The target was a VOC (vicinal oxygen chelate) family protein from Actinomycetes, or possibly one domain of it. The site lay across several of its strands and the adjoining loops, a surface mixing aromatic, aliphatic and acidic side chains. The binder was an 87-residue helical miniprotein. Every structure here was modelled, and every gain, loss or lack of change was a computed estimate rather than a measurement.

Target sequence: MTATLHHVALTVTDIEESVSWYSDLFGFKELAREEHHGGNGGHAVVLGPEDWSMFVVMNEHPTNAGEAFDPVRTGLDHVGFTVADRETLDEWVAKLESRGVTYSPVTEHGWGWSLNFRDPDDVQLQLIAFAGS

Starting binder: SRTEELLRQIEGYADIVRNSTDPKVIMKNAIKVAETMVALLAENGISFFDYPGDISELMAIVRKGEPTSKYIKRLREVLKSIKARIQ

Computed backbone of the complex, before any changes:
């Protein structure tokens, strides 16, 4: 029996900024939204494709210190997404440029290609395409 | 009521799913069911986070091209759970 990844939840410093950024860049839809019912005043917004094939949760916590992400701290290093092929990665490069998002050049590997950039809180995001796709 | 209207909308979309063989029509209406279920939860003060797995599973049935009878069976189970929490 093998578990599969259902979703990723990210703590963000400004939930409306992050929702707007991810929705615009990834074309994600807002699937649900609610205020945190635990009485602490937090917010959660669920983003993803409308077919619910995966989703990313934006969590805003009132006690968050406002620190940016740092991959060298124990915890998350990056989040990776698969895209269909190399042509799709080139389309992403054009999109990142049009939105003024700084990105690492497409890197070739034995298995395919990768592209890296940062979200509004400096979370490292990676797109990968497999050569046999 | 708003709750009854949302349930009627879900039934309508589900009927289209049950009676269609076109994958695009099935997917379109399954998306509408998911959207309407989220609205139903919100209308009744039920946390979305009690049901993301159920909604994801329903959509996975459609994405994988599994039989619509399986989708309808699962949808009925999820709706029964939600209805039991509506007061």
């Amino acid at each position: 029996m093998t578990a599969t990844l259902h979703h990723v939840a990210l703590t963000v410093t400004d939930i409306e900024e992050s929702v707007s950024w991810y929705s615009d860049l990834f074309g994600f839809k807002e699937l649900a939204r609610e205020e945190h019912h635990g009485g602490n005043g937090g917010h959660a917004v669920v983003l993803g494709p409308e077919d619910w094939s995966m989703f990313v949760v934006m969590n805003e916590h009132p006690t968050n210190a406002g620190e940016a992400f740092d991959p060298v701290r124990t915890g998350l290093d990056h989040v990776g997404f698969t895209v269909a092929d190399r042509e799709t990665l080139d389309e992403w490069v054009a999109k990142l440029e049009s939105r003024g998002v700084t990105y690492s050049p497409v890197t070739e590997h034995g298995w395919g290609w990768s592209l890296n950039f940062r979200d509004p809180d400096d979370v490292q995001l990676q797109l990968i395409a497999f050569a046999g796709s | 009521s708003r709750t009854e209207e949302l349930l009627r909308q879900i039934e309508g979309y589900a009927d289209i799913v049950r009676n269609s063989t076109d994958p695009k029509v099935i997917m379109k209406n399954a998306i509408k069911v998911a959207e309407t279920m989220v609205a139903l939860l919100a209308e009744n003060g039920i946390s979305f986070f009690d049901y993301p797995g159920d909604i994801s599973e329903l959509m996975a049935i459609v994405r994988k091209g599994e039989p619509t009878s399986k989708y309808i069976k699962r949808l009925r189970e999820v709706l029964k759970s939600i209805k039991a929490r509506i007061q």

In the starting model, the binder met the target through its second and third helices and the loop between them. Phe48, Phe49 and Val38 of the binder covered a patch formed by the target's Ala32, Ala44, Val46 and Trp52, while other binder residues lined the target's loop from Glu50 to Ser53. Each mutant was compared with the reference, meaning the best design up to that point, initially the starting binder.

The I55M edit left predicted binding about the same. Ile55, in the binder's third helix, rested against the target's Trp52, and the longer, unbranched methionine did likewise. Either hydrophobic side chain appeared to suit the indole ring, and the starting binder remained the reference.

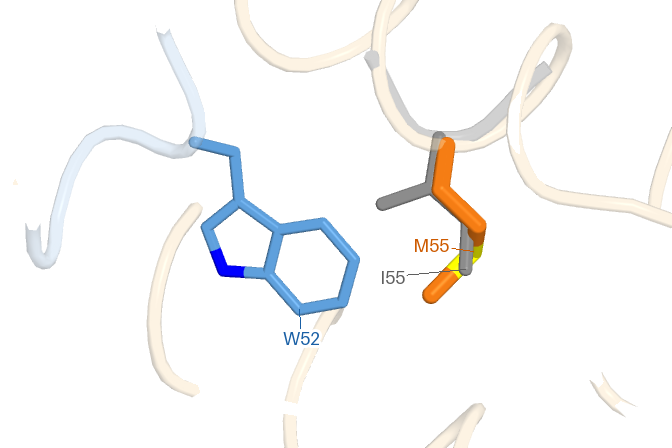
The binder's I55M edit beside target Trp52, with the old side chain in gray, the new one in orange and the target in blue. The close-ups each come from a single predicted structure, whose polar contacts are dashed; a bond that most other predictions lack is treated as absent in the text.

Together, P52V and I82V gave a predicted gain. Pro52, early in the third helix, had only grazed the target's His6, Trp52 and Phe55, whereas valine settled against Phe55. Position 82, in the fourth helix, had no lasting target contact with either residue. Better hydrophobic contact or the removal of proline's backbone constraint could have helped, but the two edits were not separated. This mutant became the reference.

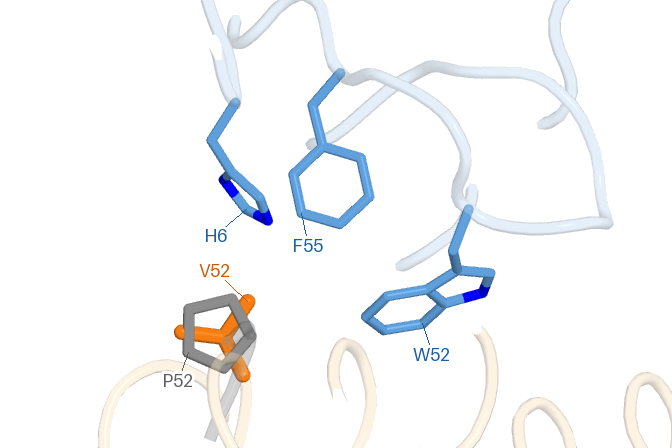
The binder's P52V edit with target His6, Trp52 and Phe55.

With I31V, there was no appreciable predicted change. Ile31, in the second helix, lay against the target's Glu50, and valine kept that contact despite being a carbon smaller. The extra carbon seemed to contribute little, and the reference kept its isoleucine.

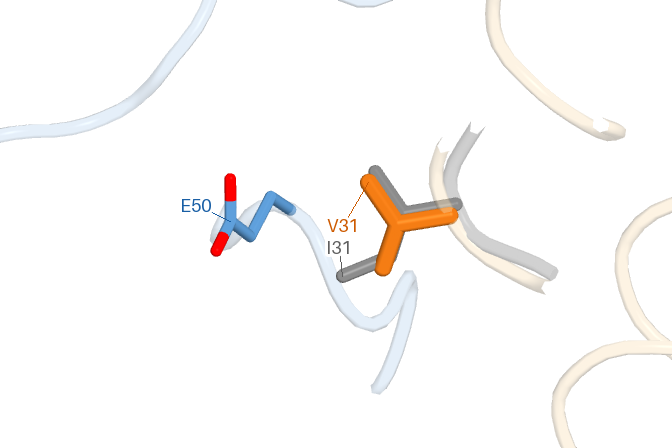
The binder's I31V edit next to target Glu50.

A mutant combining V52A and V82I was predicted to bind about as well as the reference. Alanine gave up valine's packing on the target's Phe55, only brushing that ring and Trp52, while the restored Ile82 stayed clear of the target. Neither valine therefore looked essential, which suggested that the earlier gain owed something to simply removing the proline. The reference retained both valines.

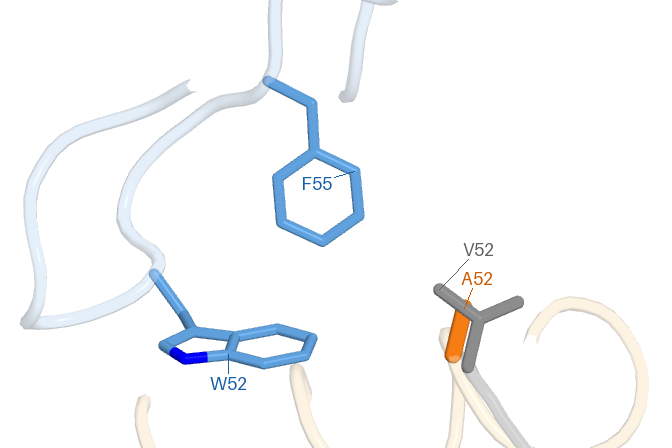
The binder's V52A edit with target Trp52 and Phe55.

R63M was predicted to weaken binding. Arg63, further along the third helix, hydrogen bonded to the backbone of the target's Asp51 and Trp52 and lay against Asp51 and Ser53. Methionine kept only the packing on Asp51. It has much of arginine's length but neither its hydrogen bond donors nor its positive charge, both of which probably suited this acidic loop. The edit was not kept.

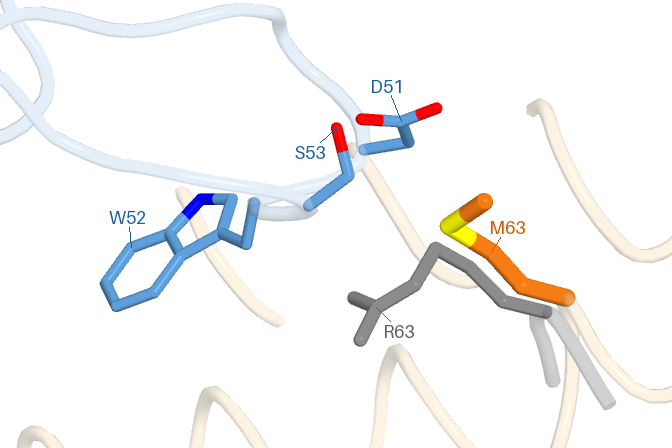
The binder's R63M edit with target Asp51, Trp52 and Ser53.

Pairing E35D with R63M produced a predicted loss. The binder's Glu35, in the second helix, had sat close to the like charge of the target's Glu50, and the shorter aspartate instead formed a salt bridge with the target's Lys29. Met63 again lacked the backbone hydrogen bonds. The more favorable charge pairing apparently could not make up for the arginine, and E35D was never tried alone. Neither edit was carried forward.

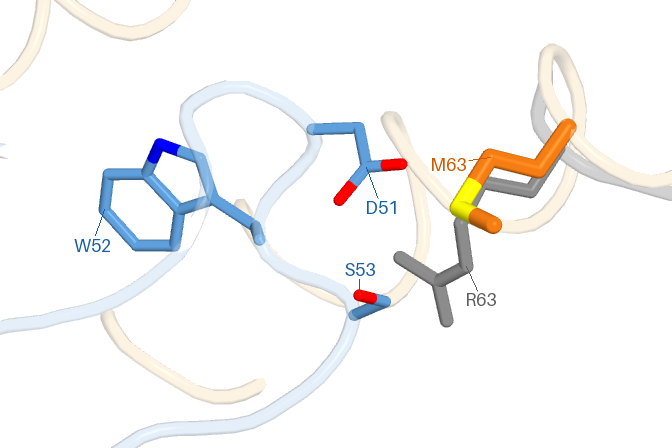
The R63M edit of the binder's E35D/R63M mutant, with target Asp51, Trp52 and Ser53.

Predicted binding was essentially unchanged by F49L. Phe49, at the start of the third helix, packed against the target's Glu34 and Ala44, while leucine made only glancing contact with Glu34. The hydrogen bond from the binder's Ser56 to the target's His6 also disappeared. The contacts did not explain why these losses were tolerated, and Phe49 stayed.

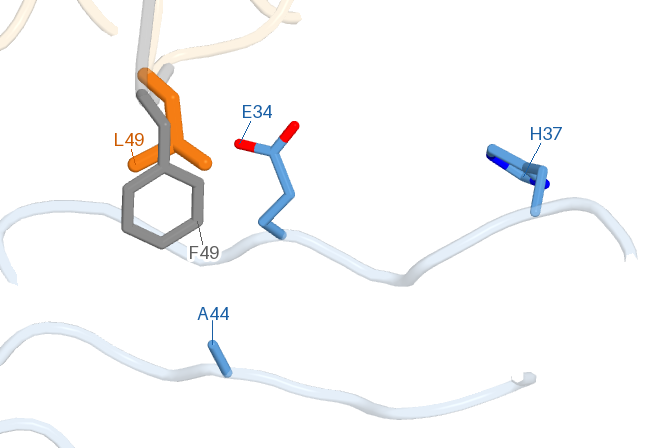
The binder's F49L edit with target Glu34, His37 and Ala44.

R63T brought a predicted loss. Threonine still touched the target's Asp51, but the arginine's backbone hydrogen bonds and its contact with Ser53 were gone. A hydroxyl can donate a hydrogen bond, yet on so short a side chain it presumably could not reach the loop's backbone. The reference was unchanged.

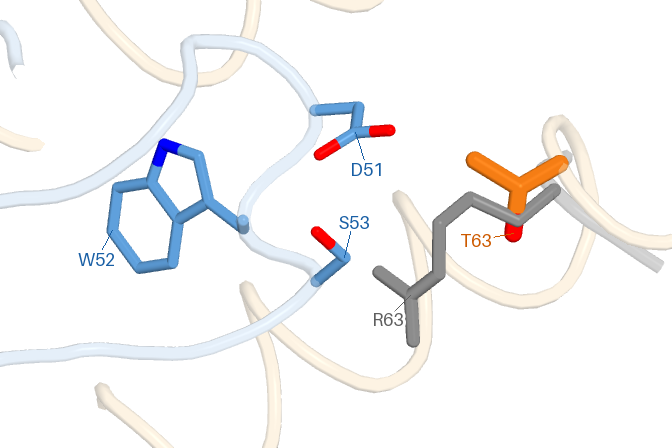
The binder's R63T edit with target Asp51, Trp52 and Ser53.

The R63Q edit was predicted to weaken binding. Glutamine is longer than threonine and carries an amide donor, but it scarcely met the target's Asp51 and reproduced none of the arginine's hydrogen bonds. Polarity alone thus seemed insufficient, pointing to arginine's combination of reach, donors and charge. Arg63 was retained.

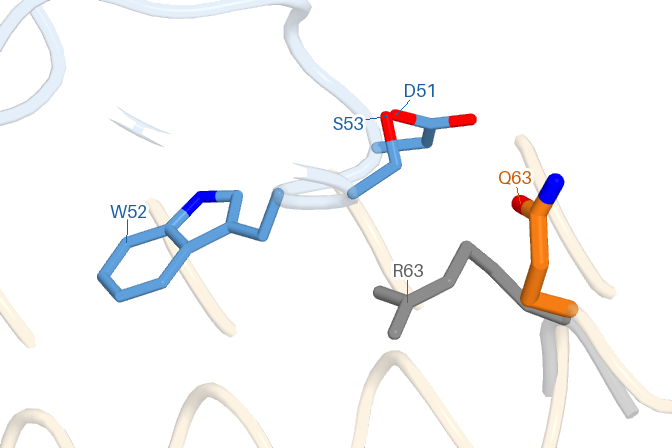
The binder's R63Q edit with target Asp51, Trp52 and Ser53.

For S47K, the predicted effect was neutral. Ser47, in the loop before the third helix, hydrogen bonded to the target's Glu34, and lysine lay against that glutamate without forming a salt bridge. The binder's Phe49 gained a backbone hydrogen bond to Glu34, while its Ser56 lost the bond to the target's His6. These changes may have offset each other, and the serine stayed.

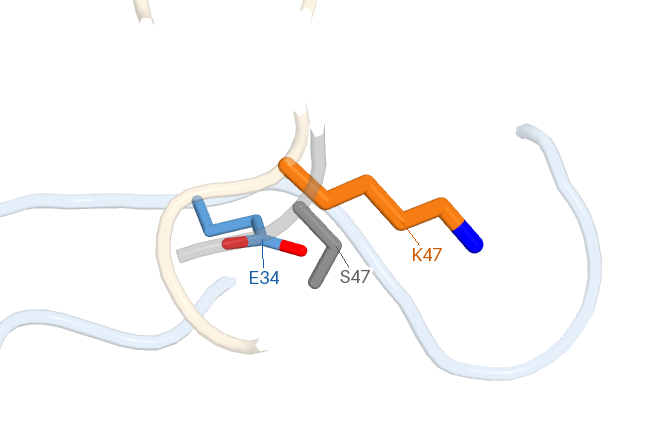
The binder's S47K edit next to target Glu34.

I55M, now made on the reference carrying Val52 and Val82, yielded a predicted gain. As before, methionine and isoleucine both packed on the target's Trp52, so the contacts did not account for the different outcome. Replacing the proline a helical turn away may have altered how the flexible methionine could sit, but that was only a possibility. This mutant became the reference.

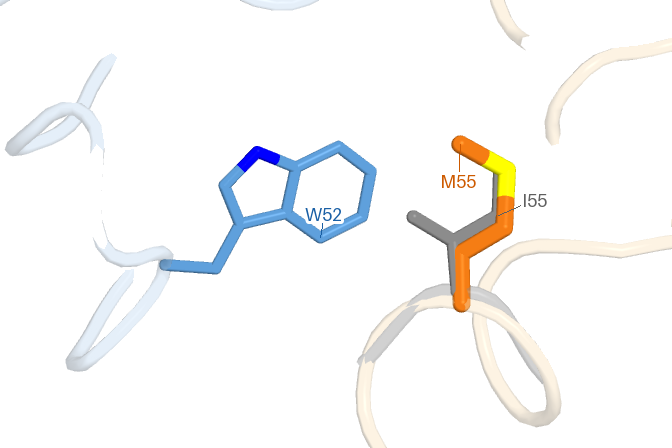
The binder's I55M edit, in the Val52 background, beside target Trp52.

V52F was predicted to strengthen binding. Where valine had reached only the target's Phe55, phenylalanine packed against His6, His7, Val46, Trp52 and Phe55. The binder's Ser56 also came to rest against Phe55. The ring appeared to fill a largely aromatic pocket that proline, alanine and valine had left mostly empty. Because this was a single edit, the gain could be assigned to it, and the mutant became the reference.

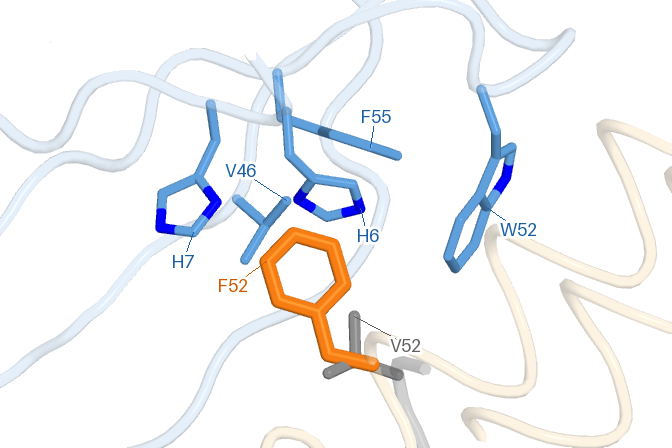
The binder's V52F edit with target His6, His7, Val46, Trp52 and Phe55.

The combination of F52S and R63E caused a large predicted loss. Serine vacated the pocket, keeping only faint contact with the target's His6 and Phe55. Glutamate gave up the arginine's hydrogen bonds and placed a negative charge near the target's Asp51. Elsewhere, the binder's Met27, Phe49 and Ser56 lost their packing on the target's Asp51, His37 and Phe55, respectively, although its Phe48 picked up contact with Phe55. Both edits plausibly did harm, but their shares could not be separated, and neither was kept.

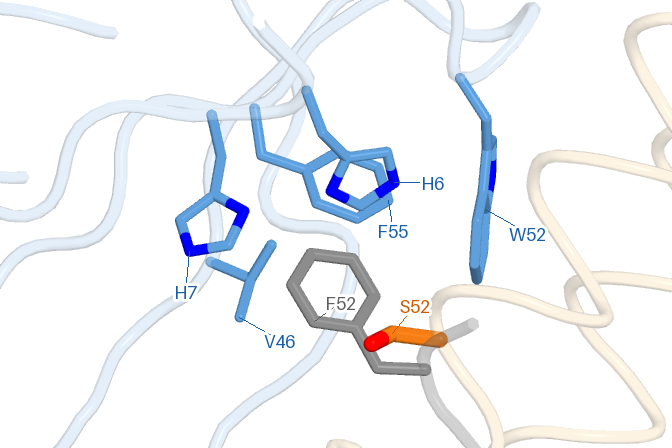
The binder's F52S edit with target His6, His7, Val46, Trp52 and Phe55.

A predicted loss followed from S56K. Ser56, in the third helix, hydrogen bonded to the target's His6 and packed on His6 and Phe55. Lysine preserved that packing and bonded to the His6 backbone, but the binder's Phe52, one turn away, lost contact with the target's Val46 and Trp52. The longer side chain may have kept the ring from seating fully in its pocket. The reference kept Ser56.

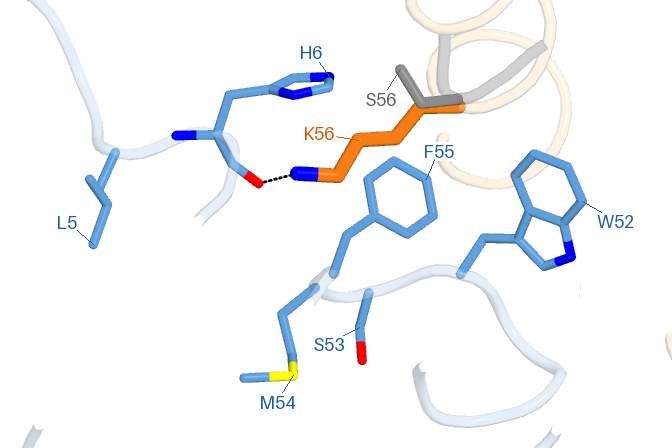
The binder's S56K edit with nearby target residues, including His6, Trp52 and Phe55.

G12E made no clear difference to predicted binding. Position 12 lay in the binder's first helix, and neither glycine nor glutamate held any contact with the target. The binder's Phe49 lost its packing on the target's His37, at no evident cost. The edit was not adopted.

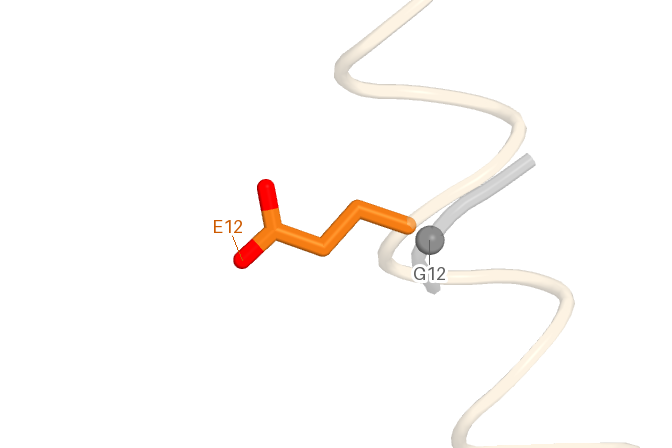
The binder's G12E edit, with no target residue near enough to be drawn.

I16K left predicted binding level with the reference. This position was also in the first helix, where neither isoleucine nor lysine engaged the target. The contact between binder Phe49 and target His37 again disappeared, suggesting that it was marginal. Ile16 was kept.

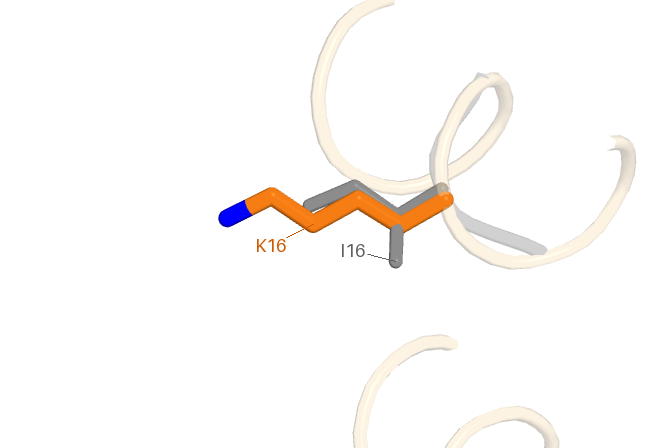
The binder's I16K edit, with no target residue near enough to be drawn.

The best design overall was the reference established by V52F, which differed from the start by P52F, I55M and I82V. It showed a large predicted gain over the starting binder, and its interface was modelled with confidence.

Final binder: SRTEELLRQIEGYADIVRNSTDPKVIMKNAIKVAETMVALLAENGISFFDYFGDMSELMAIVRKGEPTSKYIKRLREVLKSVKARIQ

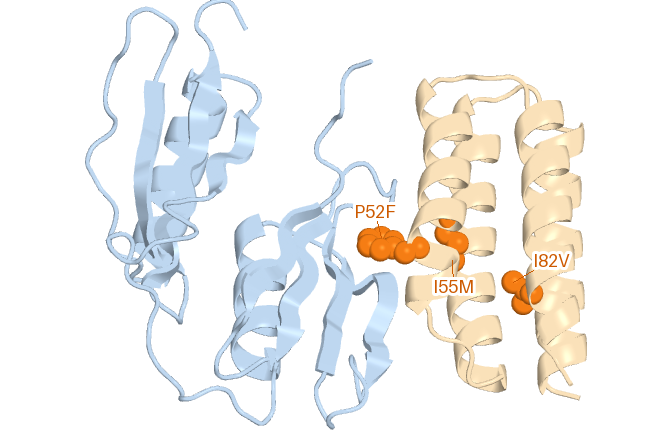
The final complex, with the target in pale blue, the binder in pale orange and the side chains that differ from the start as orange spheres.

Taken together, the predictions favored a large aromatic side chain at binder position 52, filling the pocket of the target's His6, His7, Val46, Trp52 and Phe55, and arginine at position 63, hydrogen bonding to the backbone of the target's Asp51 and Trp52. Between them, they favored the small serine over lysine at position 56, and methionine at position 55, though its advantage appeared only after the proline and Ile82 had been replaced. The binder's Ala34, Val38, Phe48 and Met59 completed the hydrophobic cover of the target's Trp52, but were never varied. Binder positions 31, 47 and 49 tolerated the substitutions tried, and positions 12, 16 and 82 lay outside the interface. The changes the predictions argued against were replacing Arg63 with a neutral residue, placing a long side chain such as lysine beside Phe52 at position 56 and, most strongly, emptying the aromatic pocket while bringing a negative charge up to the target's Asp51.